# Notes on Designing a Nanobody Against RsfS

The target is the ribosomal silencing factor RsfS from Actinomycetota.

Target sequence: MLDTKEIVRIATYKAYEKKAENIIVLDLRNLLSITDYFVICEGKNERQVDYISDFIQEKLREKKEKPIGVEGKGKNGWILLDYGSVVIHVFTTEVRDYYQIERLWKDAPQIEWEENPKHKV

Starting nanobody, numbered sequentially along the chain: QVQLQESGGGLVQAGGSLRLSCAASGYTFDVLSTGWYRQAPGKEREFVAAILLESFPLYADSVKGRFTISRDNAKNTVYLQMNSLKPEDTAVYYCAAAILGEKVKNYWGQGTQVTVSS

Modelled complex:
């Protein structure tokens, strides 16, 4: 069983590996009682959203982490992966731009995820 | 045409309960979220609670433990059960839904007044 920071690390890293963009982590520990972190990212189309989600789930399953729930599909433009202490949101760009889920928590600190992808060209 | 109709508002004593309903009608196939916002006079509208996608609930910190959001899919209705009401909960409560058709659109109800006295 992974601790919370390892789940975040795997989610962000595997999303980046599959070309997800605008990957952010919101620290909700002081704002929301049902989870500690949101990991939010986007794919450019519905198939990439499915692909990113499937890959994250595969890699977490390899570490014996099973989601409490999985909701949505790429055709909805939004997949929600609930791992308890971490909830992972994979959007298409269009749905993310409209919904702007992070604005519900505009005062939440954003955590820079461990390995800044822009420095690993 | 998507329409959201709120009901269940009213006047209630502090410590009491109310149940708000938001009935959706019209053509919608992909509801991304349905939730509640509130606005007191002279204040900005604030988030109260939502159901993301099928079942994932979110609550504002100010209402957690007192309010419960739920959905009845057969009636296409989202409920907000409000318990242990406080005068600071007094506001107009709005139902809102984000719905994916050819593109994402937000829909808002007309609002229902909740007044919590003494």
């Amino acid at each position: 069983m992974l601790d919370t920071k390892e789940i975040v690390r795997i989610a962000t890293y595997k999303a980046y590996e599959k070309k997800a963009e605008n990957i952010i982590v919101l620290d909700l520990r002081n704002l929301l009682s049902i989870t500690d972190y949101f990991v939010i990212c986007e794919g450019k189309n519905e198939r990439q959203v499915d692909y990113i989600s499937d890959f994250i789930q595969e890699k977490l399953r390899e570490k014996k982490e099973k989601p409490i729930g999985v909701e949505g599909k790429g055709k909805n433009g939004w997949i929600l992966l609930d791992y308890g202490s971490v909830v992972i949101h994979v959007f298409t760009t269009e749905v993310r731009d409209y919904y702007q889920i992070e604005r519900l928590w505009k005062d939440a600190p954003q955590i820079e995820w461990e390995e800044n992808p822009k420095h690993k060209v | 045409q998507v329409q959201l109709q709120e009901s269940g508002g009213g006047l209630v004593q502090a410590g009491g309960s109310l149940r708000l309903s938001c009935a959706a009608s019209g053509y919608t196939f992909d509801v991304l979220s349905t939730g509640w916002y509130r606005q007191a006079p002279g204040k900005e509208r604030e988030f109260v609670a939502a159901i993301l996608l099928e079942s994932f609930p979110l609550y504002a910190d100010s209402v957690k433990g007192r309010f419960t959001i739920s959905r009845d899919n057969a009636k296409n209705t989202v409920y907000l059960q409000m318990n242990s009401l406080k005068p600071e909960d007094t506001a107009v409560y709005y139902c809102a839904a984000a719905i994916l058709g050819e593109k994402v659109k937000n829909y808002w109800g007309q609002g229902t007044q909740v007044t919590v006295s003494s």

The structures and outcomes described here were all computed by a structure prediction model, and none has been tested in the laboratory.

## S55G with L100R

The first design made two replacements in the starting nanobody, S55G in CDR2 and L100R in CDR3. The result was a large predicted loss, so the baseline was unchanged. In the baseline, Ser55 hydrogen-bonded to the target's Glu71 through both its backbone and its side chain, while Leu100 lay against the target's Asn76. The new complex had no reliable pose, so its contacts could not be read. One plausible factor is that glycine has no side chain to hydrogen-bond with Glu71.

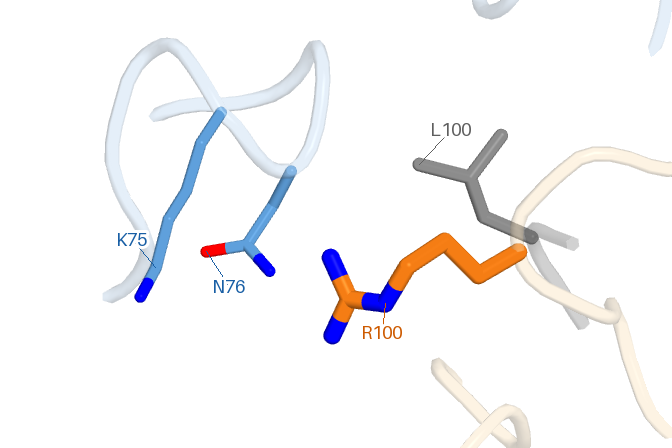
L100R, laid onto the earlier design's pose, with the old side chain in gray, the new one in orange and the target's Lys75 and Asn76 in blue. The close-ups each come from a single predicted structure, whose polar contacts are dashed; only those that persist from model to model count as bonds in the text.

## D30N with L100R

This design paired D30N in CDR1 with L100R. It was a predicted gain and became the baseline, carrying Asn30 and Arg100 forward. Asp30 had only grazed the target's Asn76; Asn30 hydrogen-bonded to that residue and to the backbone of the target's Lys75. Arg100 formed salt bridges with the target's Glu46 and Glu94, hydrogen-bonded to the backbone of Lys75, and rested against Asn76 and Val95. The likely reason is charge: a positive side chain suits this acidic patch better than leucine did. Since L100R was tolerated here, S55G becomes the likelier culprit in the previous design, though D30N also differed.

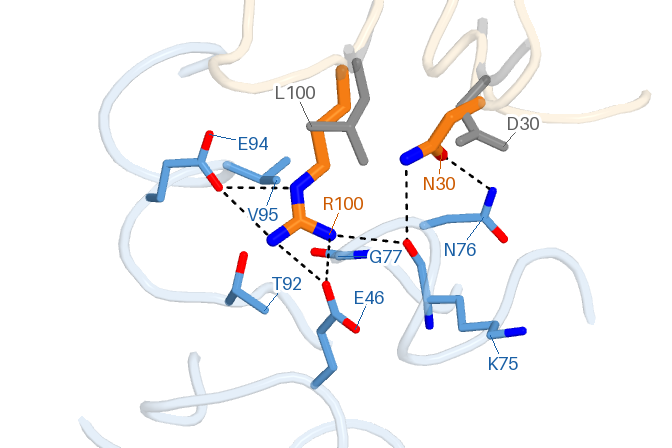
L100R and D30N, with the target's Glu46, Lys75, Asn76, Gly77, Thr92, Glu94 and Val95.

## T28I with N106T

Next came T28I in CDR1 and N106T in CDR3. The modelled interaction got stronger, and both replacements joined the baseline. Residue 28 had no steady contact with the target before or after. At 106, the backbone hydrogen bond to the target's Tyr98 survived, and Thr106 added a side-chain hydrogen bond to the same tyrosine, although Asn106 had packed against it more closely. The binder's Lys64 also gained a hydrogen bond to the backbone of the target's Leu31. The extra polar contact at Tyr98 may have helped, but the share owed to T28I is unknown.

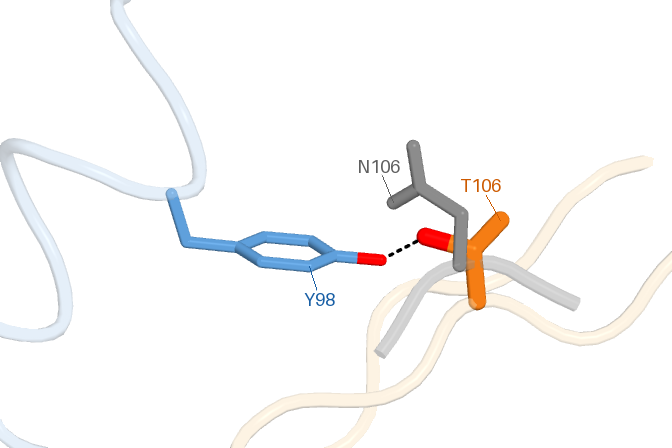
N106T, with the target's Tyr98.

## S33Q with S55H

This design combined S33Q in CDR1 with S55H in CDR2. It was expected to hurt binding badly, and the baseline stayed as it was. Ser33 had hydrogen-bonded to the target's Tyr99 and sat against it, while Ser55 held Glu71. No trustworthy pose emerged. Both new side chains are much larger than serine, so crowding is a reasonable suspicion, but the two effects cannot be separated.

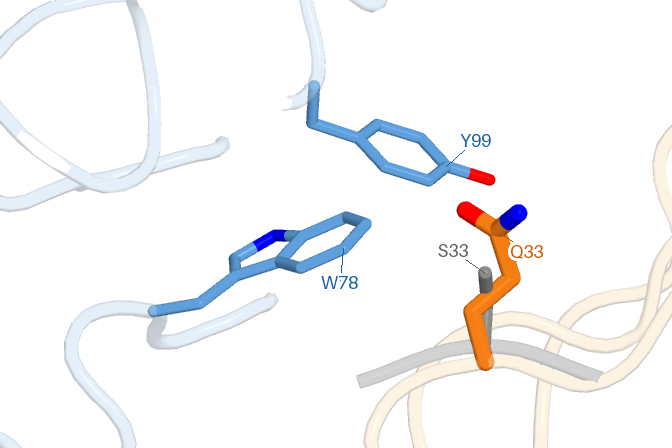
S33Q, laid onto the earlier design's pose, with the target's Trp78 and Tyr99.

## E54P with F56W

Two CDR2 replacements, E54P and F56W, were made together. The predicted loss was large, and neither was kept. Glu54 had made a backbone hydrogen bond to the target's Glu71, despite the like charges lying close together. Phe56 had filled a greasy site formed by the target's Ile34, Phe38, Leu80 and Val87. The model could not place the new complex with confidence. Tryptophan's greater bulk may not have fitted that site, and proline's restricted backbone may have added to the trouble.

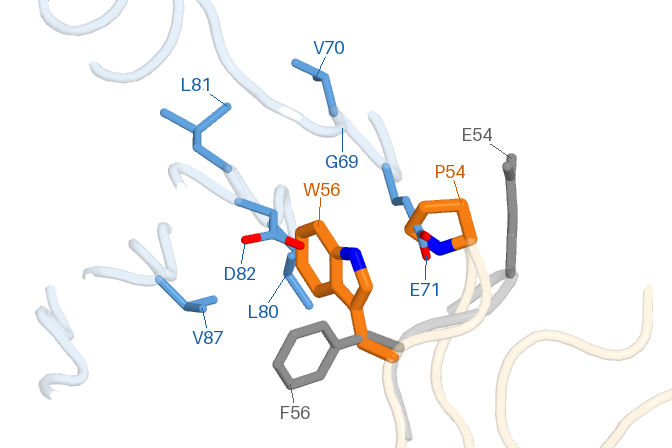
F56W and E54P, laid onto the earlier design's pose, with the target's Gly69, Val70, Glu71, Leu80, Leu81, Asp82 and Val87.

## N30L with L58M

Here N30L in CDR1 accompanied L58M in CDR2. The modelled interaction became far weaker, and the baseline held. Leu30 lost the hydrogen bond to the target's Asn76 and only brushed Lys75 and Asn76. Met58, by contrast, kept its hold on the target's Trp105 and added Phe38 and Leu104. Elsewhere, the binder's Leu52 lost its contact with the target's Tyr99. The likeliest weakness is a greasy leucine facing polar Asn76, though L58M cannot be cleared.

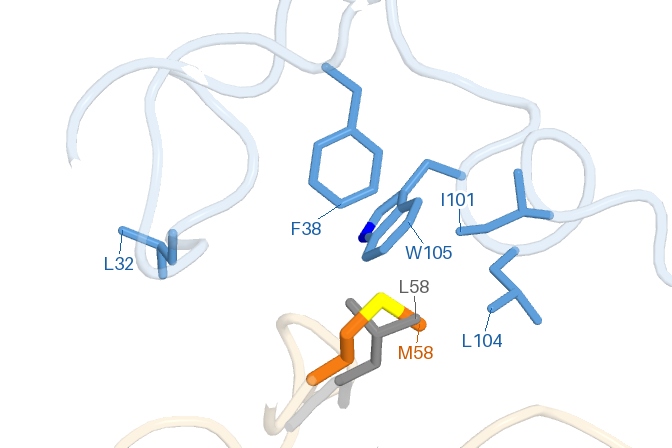
L58M, with the target's Leu32, Phe38, Ile101, Leu104 and Trp105.

## N30D with E54N

This design restored the original aspartate with N30D and added E54N. It brought a large predicted loss and was set aside. Asp30 again lost the hydrogen bond to the target's Asn76, making only slight contact there and at Lys75. Asn54 kept the backbone hydrogen bond to Glu71 and removed the nearby like charge, yet no benefit showed overall. The lost polar contact at position 30 is a plausible cause, but it may not be the only one.

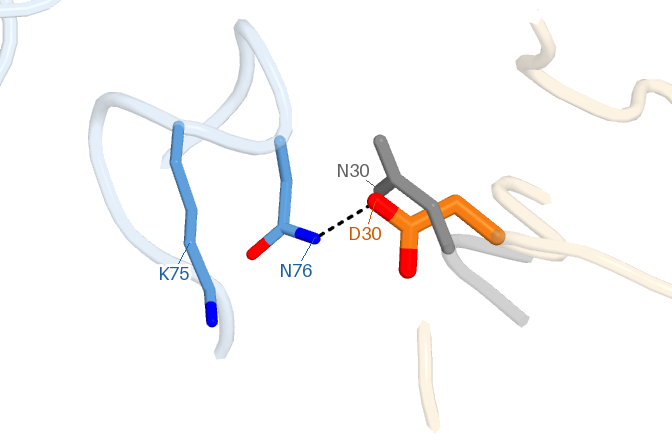
N30D, with the target's Lys75 and Asn76.

## S55E with Y59L

S55E and Y59L, both in CDR2, were tried next. They were expected to hurt substantially, and the baseline remained in place. Ser55 had its paired hydrogen bonds to the target's Glu71, whereas Tyr59 had made only marginal contact with Leu32. The predicted pose was not dependable. Glutamate put a second negative charge beside Glu71, so repulsion probably contributed.

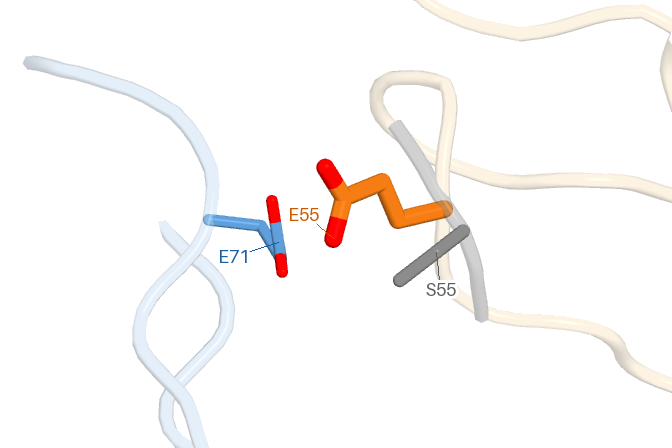
S55E, with the target's Glu71.

## L53F with K103N

This design joined L53F in CDR2 to K103N in CDR3. A large predicted loss followed, and both replacements were dropped. Leu53 had lain against the target's Glu71 and Trp78, while Lys103 had only skimmed Glu94. With no firm pose, the contacts do not explain the failure. The larger phenylalanine may have fitted poorly.

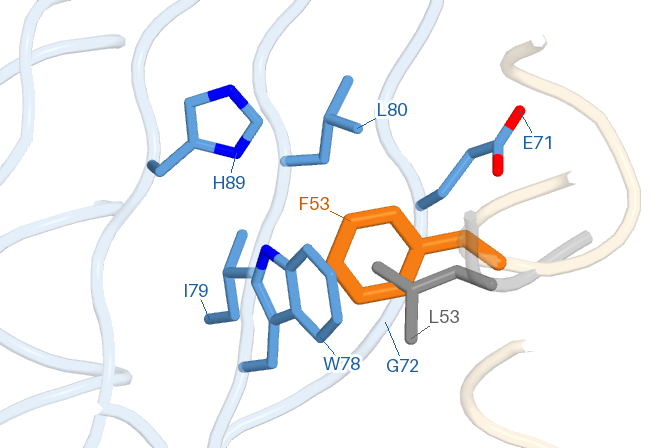
L53F, laid onto the earlier design's pose, with the target's Glu71, Gly72, Trp78, Ile79, Leu80 and His89.

## F29S with L58I

F29S in CDR1 was paired with L58I in CDR2. This was a predicted gain, and the baseline now carried Ser29 and Ile58. Residue 29 had no steady target contact in either version. Ile58 kept Leu58's contact with the target's Trp105 and added Leu32, while Lys64 lost its hydrogen bond to the backbone of Leu31. Ile58's wider greasy contact may account for the gain, but any effect of F29S is not visible in the contacts.

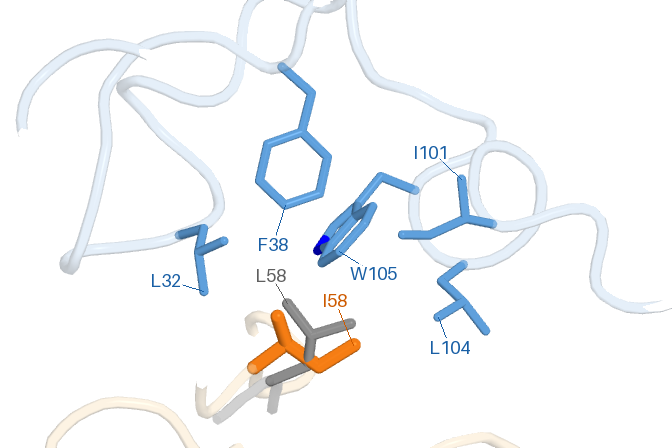
L58I, with the target's Leu32, Phe38, Ile101, Leu104 and Trp105.

## L53N with S55R

Two more CDR2 replacements, L53N and S55R, were combined. The predicted interaction weakened greatly, and the baseline did not move. Leu53 had covered parts of the target's Glu71 and Trp78, and Ser55 had hydrogen-bonded to Glu71. No convincing pose was found. Arginine's positive charge might have been expected to suit Glu71, so opposite charge alone was evidently not enough; its size, or the loss of greasy Leu53, may have mattered more.

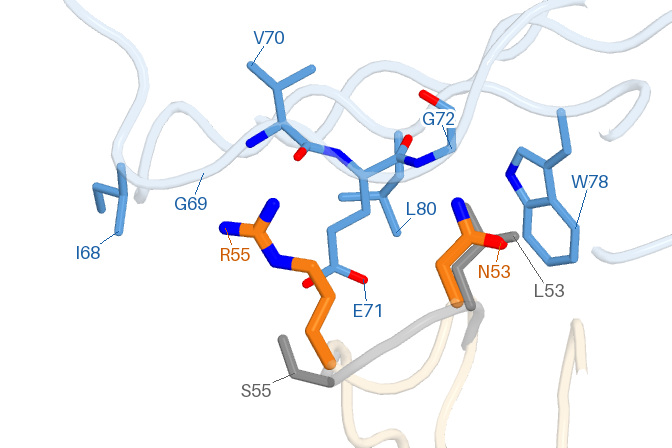
L53N and S55R, laid onto the earlier design's pose, with the target's Ile68, Gly69, Val70, Glu71, Gly72, Trp78 and Leu80.

## L52D with F56Y

L52D and F56Y both altered the greasy part of CDR2. The outcome was a large predicted loss, so neither was adopted. Leu52 had nestled among the target's Trp78, Leu80 and Tyr99, and Phe56 had touched Ile34, Phe38, Leu80, Asp82 and Val87. The new complex lacked a reliable pose. A charged aspartate is poorly suited to Leu52's largely greasy surroundings, though Tyr56 may also have done harm.

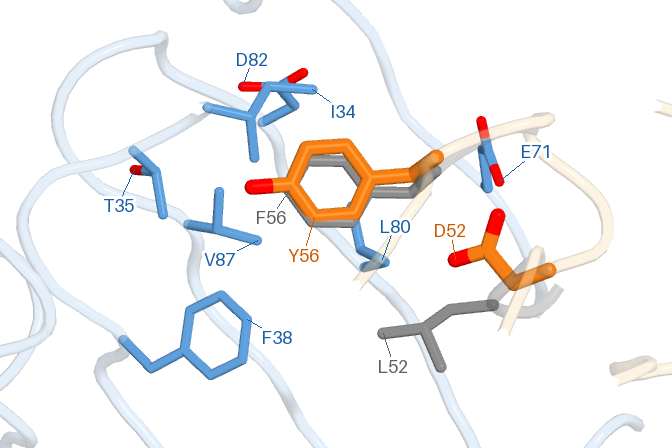
F56Y and L52D, laid onto the earlier design's pose, with the target's Ile34, Thr35, Phe38, Glu71, Leu80, Asp82 and Val87.

## E54S with I58T

This design brought together E54S and I58T in CDR2. It was expected to hurt severely, and the baseline was retained. Ser54 still hydrogen-bonded to the target's Glu71, but through its side chain rather than its backbone. Thr58 kept contact with Trp105 and lost Leu32. Threonine is more polar than isoleucine, which may explain the poorer greasy contact, but either replacement could have driven the loss.

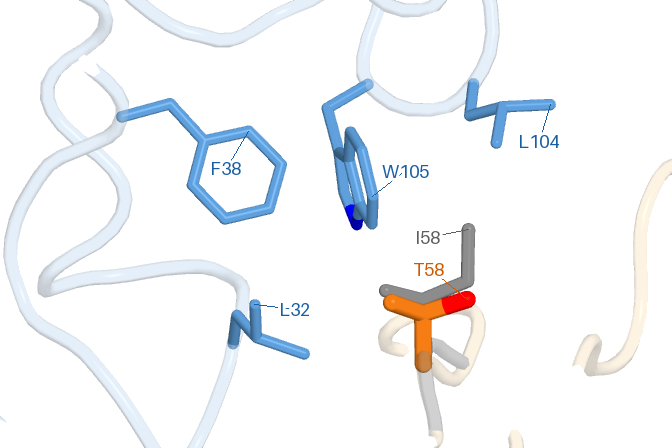
I58T, with the target's Leu32, Phe38, Leu104 and Trp105.

## L52F with Y59F

L52F and Y59F were introduced together in CDR2. The modelled interaction was much weaker, and the baseline stood. Phe52 still met the target's Trp78 and picked up Ile101, but gave up Leu80 and Tyr99. Phe59 lost the slight contacts Tyr59 had made. The backbone hydrogen bonds from Glu54 and Ser55 to Glu71 also vanished. The bulkier Phe52 may have disturbed the loop around it.

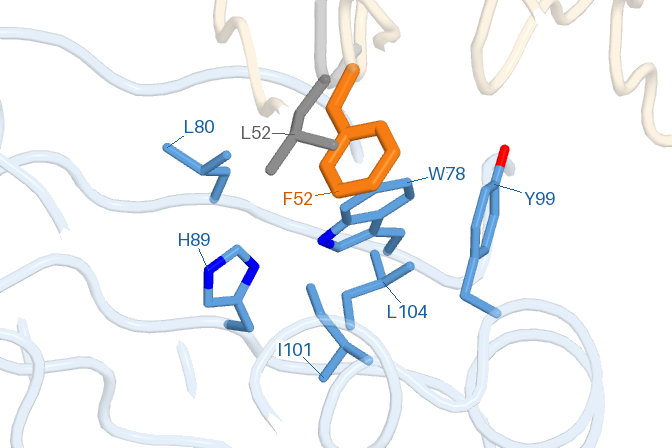
L52F, with the target's Trp78, Leu80, His89, Tyr99, Ile101 and Leu104.

## L53Y with R100T

L53Y in CDR2 was combined with R100T in CDR3. This gave a large predicted loss, and neither was carried forward. Leu53 had rested on the target's Glu71 and Trp78, while Arg100 had supplied the salt bridges to Glu46 and Glu94. The complex could not be posed with confidence. Uncharged threonine cannot form those salt bridges, a likely cost, though Tyr53 may have added its own.

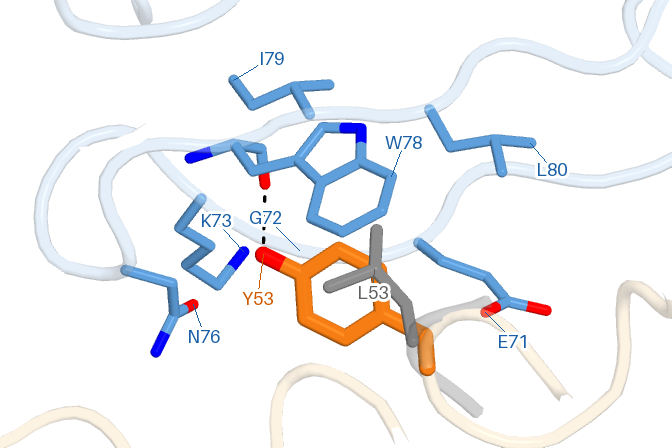
L53Y, with the target's Glu71, Gly72, Lys73, Asn76, Trp78, Ile79 and Leu80.

## S55P with F56L

The last design replaced neighboring CDR2 residues, S55P and F56L. Again the predicted loss was large, and the baseline was kept. Ser55 had bonded to the target's Glu71, and Phe56 had occupied its greasy site around Ile34, Phe38, Leu80 and Val87. No dependable pose resulted. Proline lacks serine's hydroxyl, and leucine lacks an aromatic ring; either loss could have contributed.

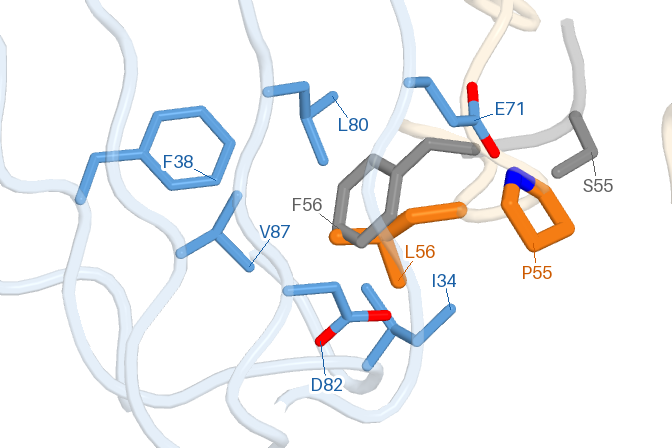
F56L and S55P, laid onto the earlier design's pose, with the target's Ile34, Phe38, Glu71, Leu80, Asp82 and Val87.

## The best design

The overall best was the design that introduced F29S and L58I on top of D30N, L100R, T28I and N106T. Its predicted improvement over the starting nanobody was large.

Final sequence: QVQLQESGGGLVQAGGSLRLSCAASGYISNVLSTGWYRQAPGKEREFVAAILLESFPIYADSVKGRFTISRDNAKNTVYLQMNSLKPEDTAVYYCAAAIRGEKVKTYWGQGTQVTVSS

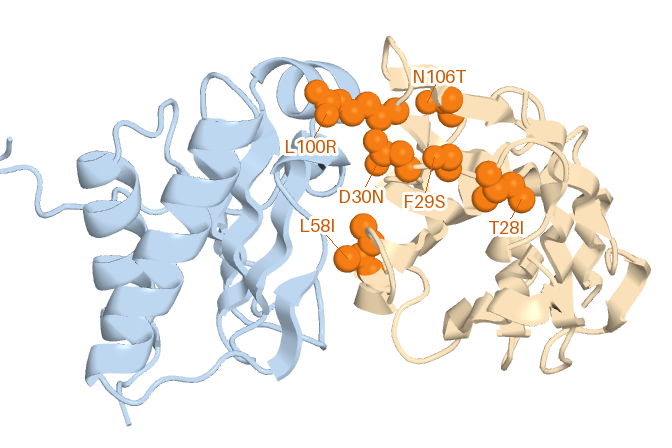
The whole final complex, with the target in pale blue, the binder in pale orange and the side chains that differ from the start shown as orange spheres.

## What this target wants from a binder

The predictions favor a greasy CDR2 core. Position 52 favored leucine over aspartate or phenylalanine, beside the target's Trp78, Leu80 and Tyr99. Position 53 favored leucine over phenylalanine, asparagine or tyrosine, and position 56 favored phenylalanine over tryptophan, tyrosine or leucine. At 58, isoleucine did best, near the target's Leu32 and Trp105. These positions were always changed alongside others, so each preference is provisional.

Next to the target's Glu71, the predictions favor a small serine at 55. Glycine, histidine, glutamate, arginine and proline all appeared in designs with large predicted losses, so neither removing the side chain nor adding bulk or charge looks promising. Glu54 is also best left alone for now: despite its like charge near Glu71, no design that replaced it improved.

At the edges, the predictions favor polar and charged partners: asparagine at 30 for the target's Asn76, arginine at 100 for Glu46 and Glu94, and threonine at 106 for Tyr98. Serine at 33, facing Tyr99, is a weaker lesson, since its only replacement came with a change at 55. The gains accompanying T28I and F29S cannot be assigned to those residues, which made no steady contact with the target.